# Tuning a minibinder against a PqqD family protein

The target is a PqqD family protein from an Alphaproteobacteria bacterium.

Target sequence: MALLRRNPDMTVTTLEDGTFVVDPSTQAIFYLDTLAGGVWTALAEPMSAADLEALLLDAFPDRPRDTIIADLTALLRSMTERGLLLTSSD

Starting minibinder: MKSALEKFREFAKEQAKEFDNEEDKDLFMEILESAYKAFTSGKENIYEFNLSNFSEEAKEFWKNKPLEEKLLILAKVIKEYLKQ

Modelled complex:
Amino acid sequence: MALLRRNPDMTVTTLEDGTFVVDPSTQAIFYLDTLAGGVWTALAEPMSAADLEALLLDAFPDRPRDTIIADLTALLRSMTERGLLLTSSD
Amino acid sequence: MKSALEKFREFAKEQAKEFDNEEDKDLFMEILESAYKAFTSGKENIYEFNLSNFSEEAKEFWKNKPLEEKLLILAKVIKEYLKQ
Repeated sequence: MALLRRNPDMTVTTLEDGTFVVDPSTQAIFYLDTLAGGVWTALAEPMSAADLEALLLDAFPDRPRDTIIADLTALLRSMTERGLLLTSSD
Repeated sequence: MKSALEKFREFAKEQAKEFDNEEDKDLFMEILESAYKAFTSGKENIYEFNLSNFSEEAKEFWKNKPLEEKLLILAKVIKEYLKQ
């Protein structure tokens, strides 16, 4: 698993309180909180999980590193399982 | 003391007052309650709302709404949920 990217079939809308992603094939609507919305935004270009980890560690230097890594790992798994993110070899 | 669901139902009734007829109010209430249940089923960074448990009438009511309107409705539900 080298790179993660947005599923290009999804439609995104950002509102004041968060990001909504719509899957037109299932009619599902996903609400992404601040962290998930930020990851979605960062993936405007494909990135590895390690790149995303480095980005978050830099953005939140006052937070425990192990907590950031665990939360990101769980989030990326969830986003991939829901079809929001796709994986590819670079 | 009222449960979180009872408080949400009161909120939903206030939101439904904008509709002119009882059938539309009932369909709107069904949609809001379904969204609330979807959002309370997990404490995650991602909340999923889908049509899987809607009556056929509620599915049609929802599908006939413009996407922008759908998202504004869900944003109100999320805002109310986060107040709890």

Every structure and binding outcome here is a computed prediction, with no experimental measurement behind it.

## Design 1: F19E, Y47K, K79R

The starting binder is our first reference. Its strand residue Tyr47 pairs backbones with target Tyr31 and packs against it, Lys79 in helix 4 forms a salt bridge with target Asp17, and loop residue Phe19 has no steady partner.

With these mutations, predicted binding appears enhanced, and this design becomes the reference. Lys47 and Arg79 preserve the old interactions, and Glu19 adds none, so the contacts do not explain the gain.

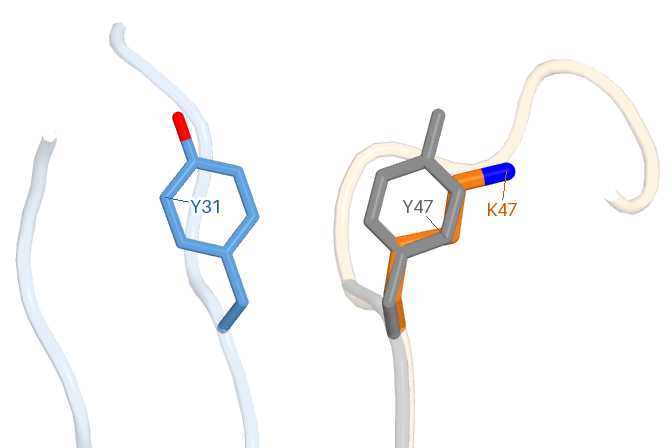
Y47K beside target Tyr31, with the old side chain gray, the new one orange and target residues blue. These views use one predicted model apiece and draw its polar contacts as dashes; the text goes by what most predictions agree on, which may be fewer bonds.

## Design 2: I46V, L71I, L82K

The binder's strand residue Ile46 rests against target Phe30, Leu32, Leu75, Met79, Arg82 and Leu84. In helix 4, Leu71 contacts target Thr13, Phe20 and Ile29, while Leu82 has no lasting contact.

This variant shows a predicted gain in affinity and becomes the reference. Val46 retains only Phe30, Leu32 and Arg82, Ile71 keeps the same partners, and Lys82 hydrogen-bonds to target Tyr31. That bond may help, though the three mutations cannot be separated.

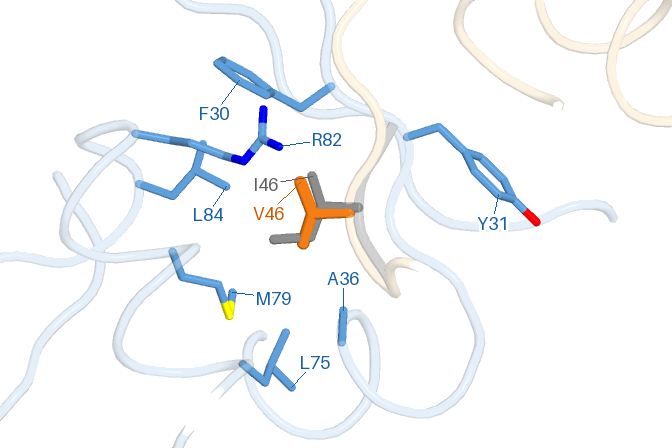
I46V among target Phe30, Leu75, Met79, Arg82 and Leu84.

## Design 3: K47R, E48D, L67R

On the binder's strand, Lys47 lies against target Tyr31, and Glu48 packs on target Ala28 and Phe30 while forming a salt bridge with Arg82. Leu67 in helix 4 touches target Val22.

In this model, the mutations leave the binder much worse at binding, so the reference stands. Arg47 keeps only the backbone pairing, Asp48 loses Ala28, and Arg67 trades Val22 for a hydrogen bond to target Thr11. Binder Asn50 and Ile71 also lose contacts, suggesting generally looser packing.

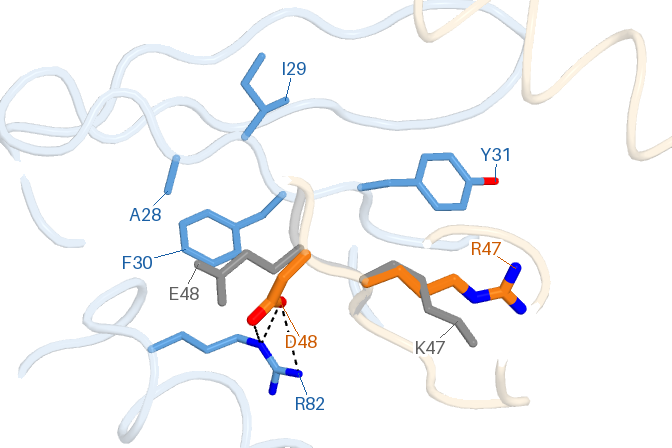
E48D and K47R near target Ala28, Phe30, Tyr31 and Arg82.

## Design 4: N45S, L67E, K70Q

The binder's loop residue Asn45 hydrogen-bonds to target Asp33 through backbone and side chain, and packs on Asp33 and Leu75. Leu67 contacts target Val22, and Lys70 grazes target Gln27 and Ile29.

These mutations are expected to raise affinity, and all are carried forward. Ser45 keeps the hydrogen bonding without the packing, Gln70 remains marginal, and binder Ile71 loses target Ile29. Glu67 may contribute, since its carboxylate can bond to target Thr11 while its carbon chain still touches Val22.

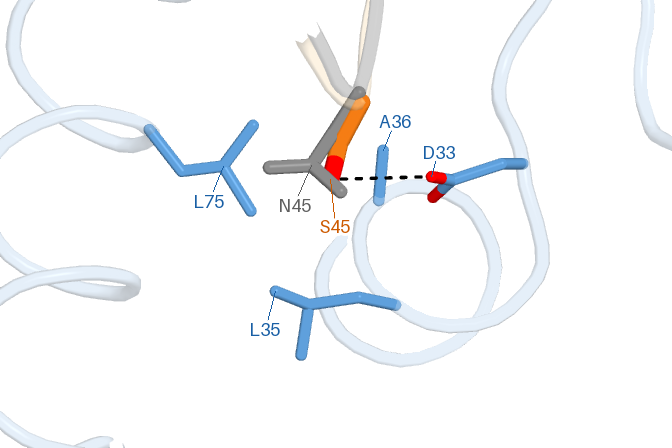
N45S near target Asp33, Leu35, Ala36 and Leu75.

## Design 5: E44R, S45K, Q70N

In the binder's loop, Glu44 brushes target Asp33 and Ser45 hydrogen-bonds to it. Gln70 just reaches target Ile29.

With these changes, predicted binding appears sharply diminished, and the reference stays. None of the new residues holds a steady contact, and binder Glu67 loses its bond to target Thr11. Positive charge near an aspartate looks attractive, but apparently cannot replace well-placed hydrogen bonds.

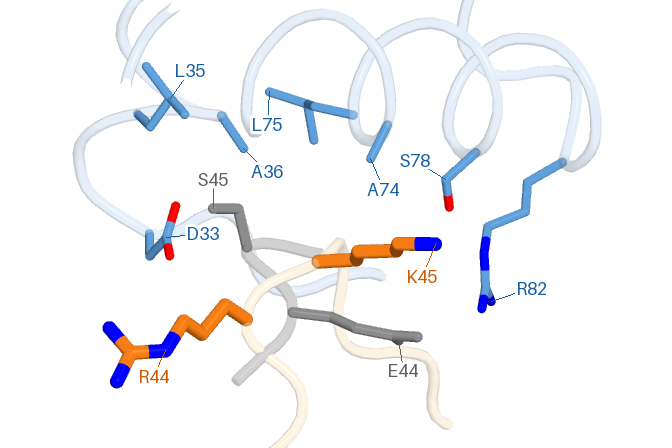
S45K and E44R near target Asp33, Leu35, Leu75 and Arg82.

## Design 6: E48D, A75L, I78L

Binder Glu48 spans target Ala28, Phe30 and Arg82. In helix 4, Ala75 sits against target Phe20, and Ile78 against target Tyr31.

The variant shows a large predicted loss in affinity and is set aside. Asp48 again keeps its salt bridge but loses Ala28. Leu78 still meets Tyr31, and Leu75 adds target Leu15 and Asp17. Its extra bulk may crowd the helix against the target, or the shorter acid may be responsible.

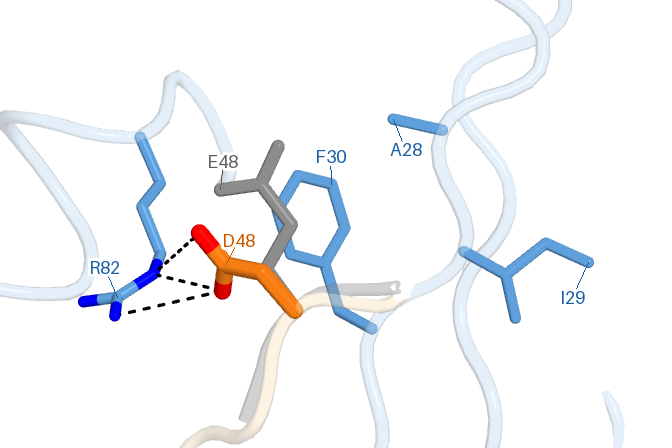
E48D beside target Ala28, Phe30 and Arg82.

## Design 7: S45T, K47R, L74I

Binder Ser45 bonds to target Asp33, Lys47 pairs with the backbone of target Tyr31, and Leu74 in helix 4 packs on target Ile29.

The model makes this design much worse at binding, leaving the reference unchanged. Thr45 keeps the backbone bond but loses the side-chain one, Arg47 keeps its pairing, and Ile74 only skims target Phe20 and Ile29. Branching near the backbone may misplace the threonine hydroxyl, though arginine at 47 has now featured in two large losses.

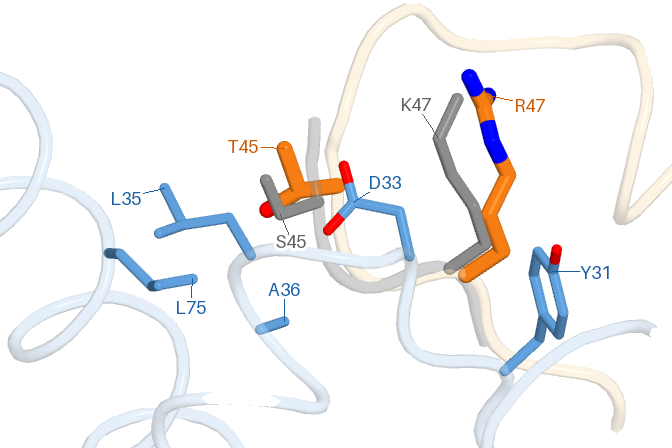
S45T and K47R near target Tyr31, Asp33 and Leu35.

## Design 8: S45Y, K47M

Binder Ser45 and Lys47 hold the backbone at target Asp33 and Tyr31, with serine also bonding through its side chain.

This pair is expected to lower affinity and is not kept. Tyr45 reaches target Thr34, Leu35, Ala36 and Leu75 and hydrogen-bonds to Asp71, while Met47 packs on Tyr31. The added surface may not repay the lost side-chain bond to Asp33, or the lost contact between binder Phe39 and target Tyr31.

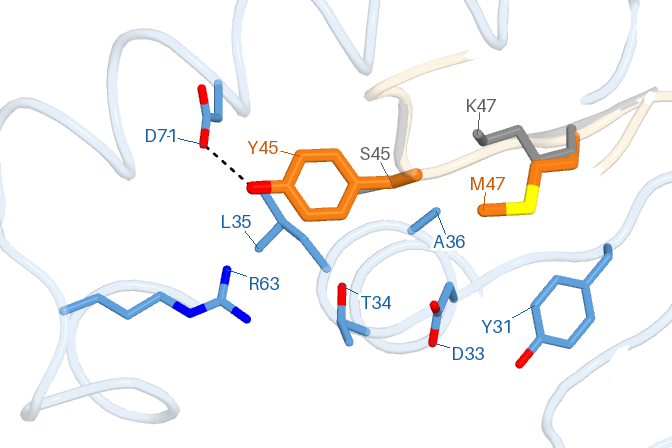
S45Y and K47M near target Tyr31, Asp33, Leu35 and Asp71.

## Design 9: F39Q, V46A, I71V

Phe39 in the binder's helix 2 packs on target Tyr31. Val46 contacts target Phe30, Leu32 and Arg82, and Ile71 contacts target Thr13, Phe20 and Val22.

With these mutations, modelled binding appears greatly diminished, so the reference holds. Gln39 scarcely reaches Tyr31, Ala46 has only a backbone hydrogen bond to Arg82, and Val71 loses Val22. Removing nonpolar surface at several sites is the likely cause.

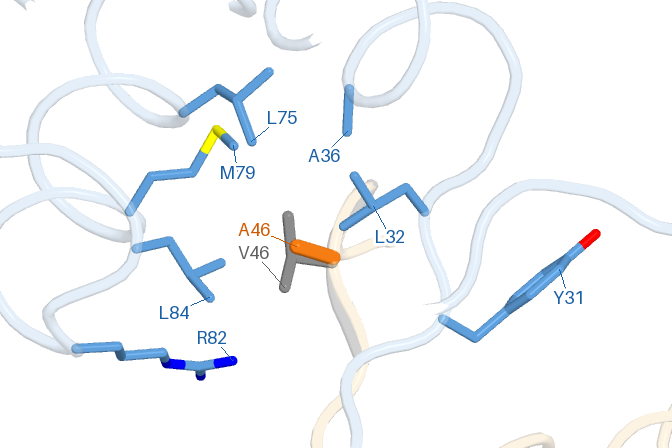
V46A near target Leu32, Leu75, Met79 and Arg82.

## Design 10: E67D, I78F

Binder Glu67 bonds to target Thr11 and touches Val22, while Ile78 packs on target Tyr31.

The variant shows a steep predicted drop in affinity and is discarded. Asp67, one carbon shorter, reaches neither partner. Phe78 keeps Tyr31 and adds target Asp17, but binder Lys82 loses its hydrogen bonds to both. Short reach at 67 or bulk at 78 could explain the result.

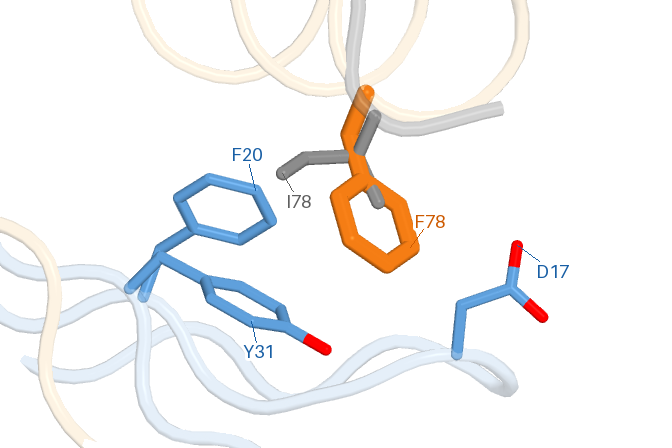
I78F near target Asp17, Phe20 and Tyr31.

## Design 11: S34H, S41L

Neither binder Ser34, in helix 2, nor Ser41, in a loop, has a steady target contact.

In this model, the pair leaves the binder better at binding, giving a new reference. The new residues also make no steady contact, yet binder Phe49 and Ile71 now pack on target Ile29, and Lys82 loses its hydrogen bonds. The effect is presumably indirect, perhaps through how the binder's fold settles.

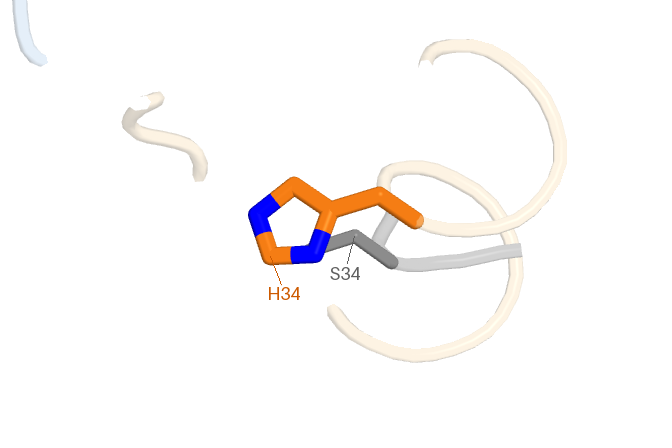
S34H, with no target residue close enough to draw.

## Design 12: F49L, L74N, R79I

The binder's strand residue Phe49 pairs backbones with target Ile29, and both it and Leu74 pack on that residue. Arg79 forms a salt bridge with target Asp17.

These mutations are expected to lower affinity greatly, and none is retained. Leu49 keeps only the pairing, Asn74 is barely in contact, and Ile79 touches Asp17 without a complementary charge. Binder Ile71 also loses Ile29. The exposed nonpolar patch and the missing salt bridge probably both matter.

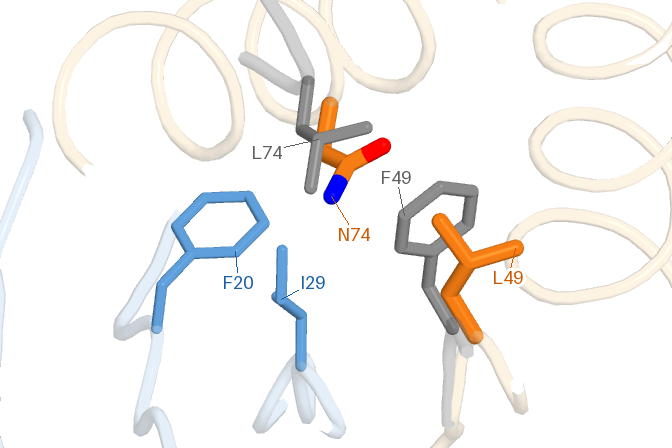
F49L and L74N near target Phe20 and Ile29.

## Design 13: I71V, L74A

Binder Ile71 contacts target Thr13, Phe20 and Ile29, and Leu74 shares Ile29.

With both shortened, predicted binding appears essentially unaffected, and the reference stays. Val71 loses Ile29 and Ala74 shifts to Phe20, but binder Phe39 picks up Ile29, perhaps compensating. This suggests that Design 9 suffered mainly from F39Q or V46A.

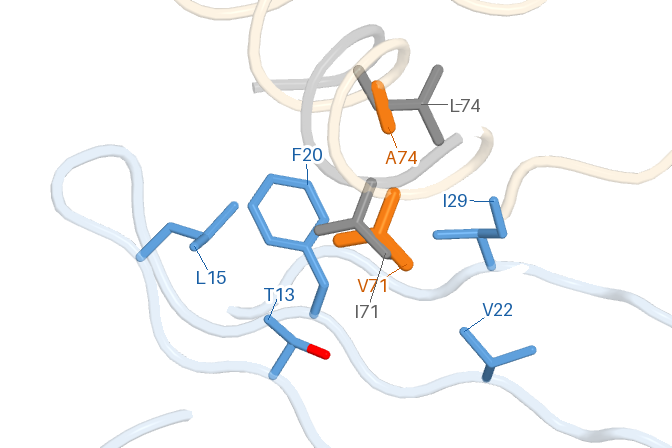
I71V and L74A near target Thr13, Phe20 and Ile29.

## Design 14: S45H, A75S

Binder Ser45 hydrogen-bonds to target Asp33, and Ala75 rests against target Asp17 and Phe20.

The variant shows little predicted change in affinity and does not replace the reference. His45 preserves the backbone and side-chain bonding and adds target Leu35. Ser75 keeps Phe20 and hydrogen-bonds to Asp17. Position 45 therefore seems to accept a larger residue if the bonding to Asp33 survives.

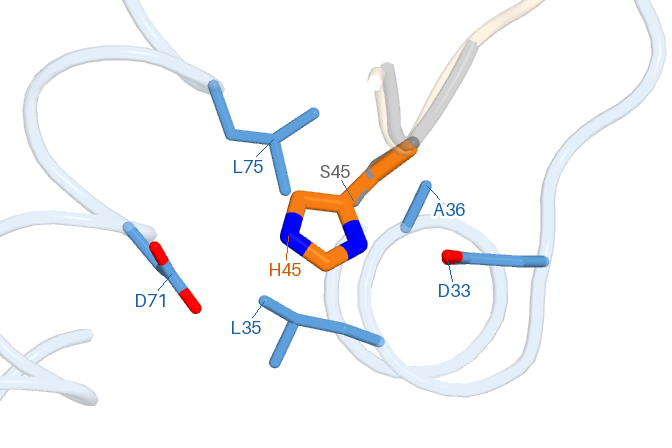
S45H near target Asp33, Leu35 and Leu75.

## Design 15: K47A, K63L, E67A

Binder Lys47 pairs with target Tyr31, Lys63 in helix 3 grazes target Gln27, and Glu67 engages target Thr11 and Val22.

The model leaves this design worse at binding, so the reference remains. Ala47 keeps the pairing and Leu63 packs on Gln27, but Ala67 contacts nothing steadily, and binder Phe49 slips off target Ile29. These losses seem to outweigh a new salt bridge between binder Glu44 and target Arg82.

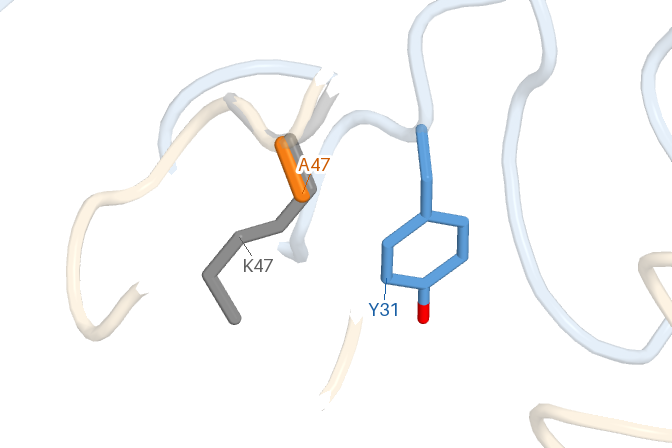
K47A beside target Tyr31.

## Design 16: V46T, F49Y, A75L

Binder Val46 packs on target Phe30, Leu32 and Arg82, Phe49 on target Ile29, and Ala75 on target Asp17 and Phe20.

These mutations are expected to lower affinity severely, and the reference is kept. The model cannot place this binder reliably, so no contacts can be read. Plausibly, the new hydroxyls are unwelcome at nonpolar sites, or leucine is too large at 75, as suspected in Design 6.

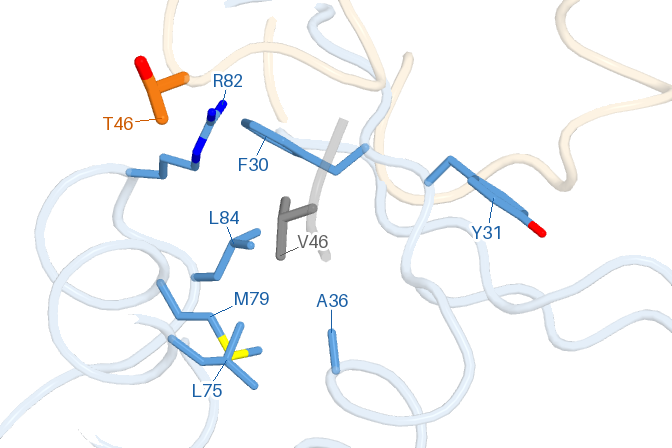
V46T, laid onto the reference's pose, near target Phe30, Leu75, Met79 and Arg82.

## What the predictions favor

Design 11 is the best overall, with a confidently modelled interface and far better predicted binding than the start. It carries F19E, S34H, S41L, N45S, I46V, Y47K, L67E, K70Q, L71I, K79R and L82K.

Final sequence: MKSALEKFREFAKEQAKEEDNEEDKDLFMEILEHAYKAFTLGKESVKEFNLSNFSEEAKEFWKNKPEEEQILILAKVIREYKKQ

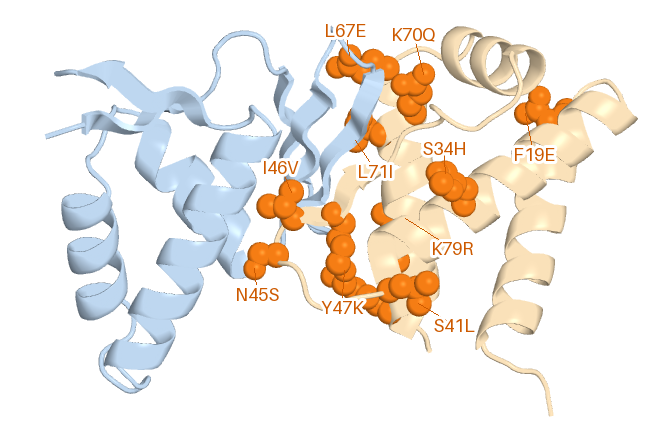
The final complex, with the target pale blue, the binder pale orange and side chains that differ from the start as orange spheres.

Because mutations came in groups, preferences at single positions are inferences. The predictions favor a binder whose residues 45, 47 and 49 pair backbones with target Asp33, Tyr31 and Ile29. Along that stretch, they favor a side chain at 45 that hydrogen-bonds to Asp33, such as serine or histidine, a branched nonpolar residue at 46 against Phe30 and Leu32, lysine at 47, glutamate at 48 for Arg82, and phenylalanine at 49. Binder Phe39 adds cover for target Tyr31.

On helix 4, they favor glutamate at 67, long enough to reach target Thr11 and Val22, aliphatic residues at 71, 74 and 78 over target Phe20, Ile29 and Tyr31, a small residue at 75, and a positive charge at 79 facing target Asp17.

They disfavor shortening either glutamate, arginine at 47, added bulk at 75, and polar replacements for the nonpolar contacts at 39, 46, 49 and 74. A larger contact area alone is no guarantee of better predicted binding.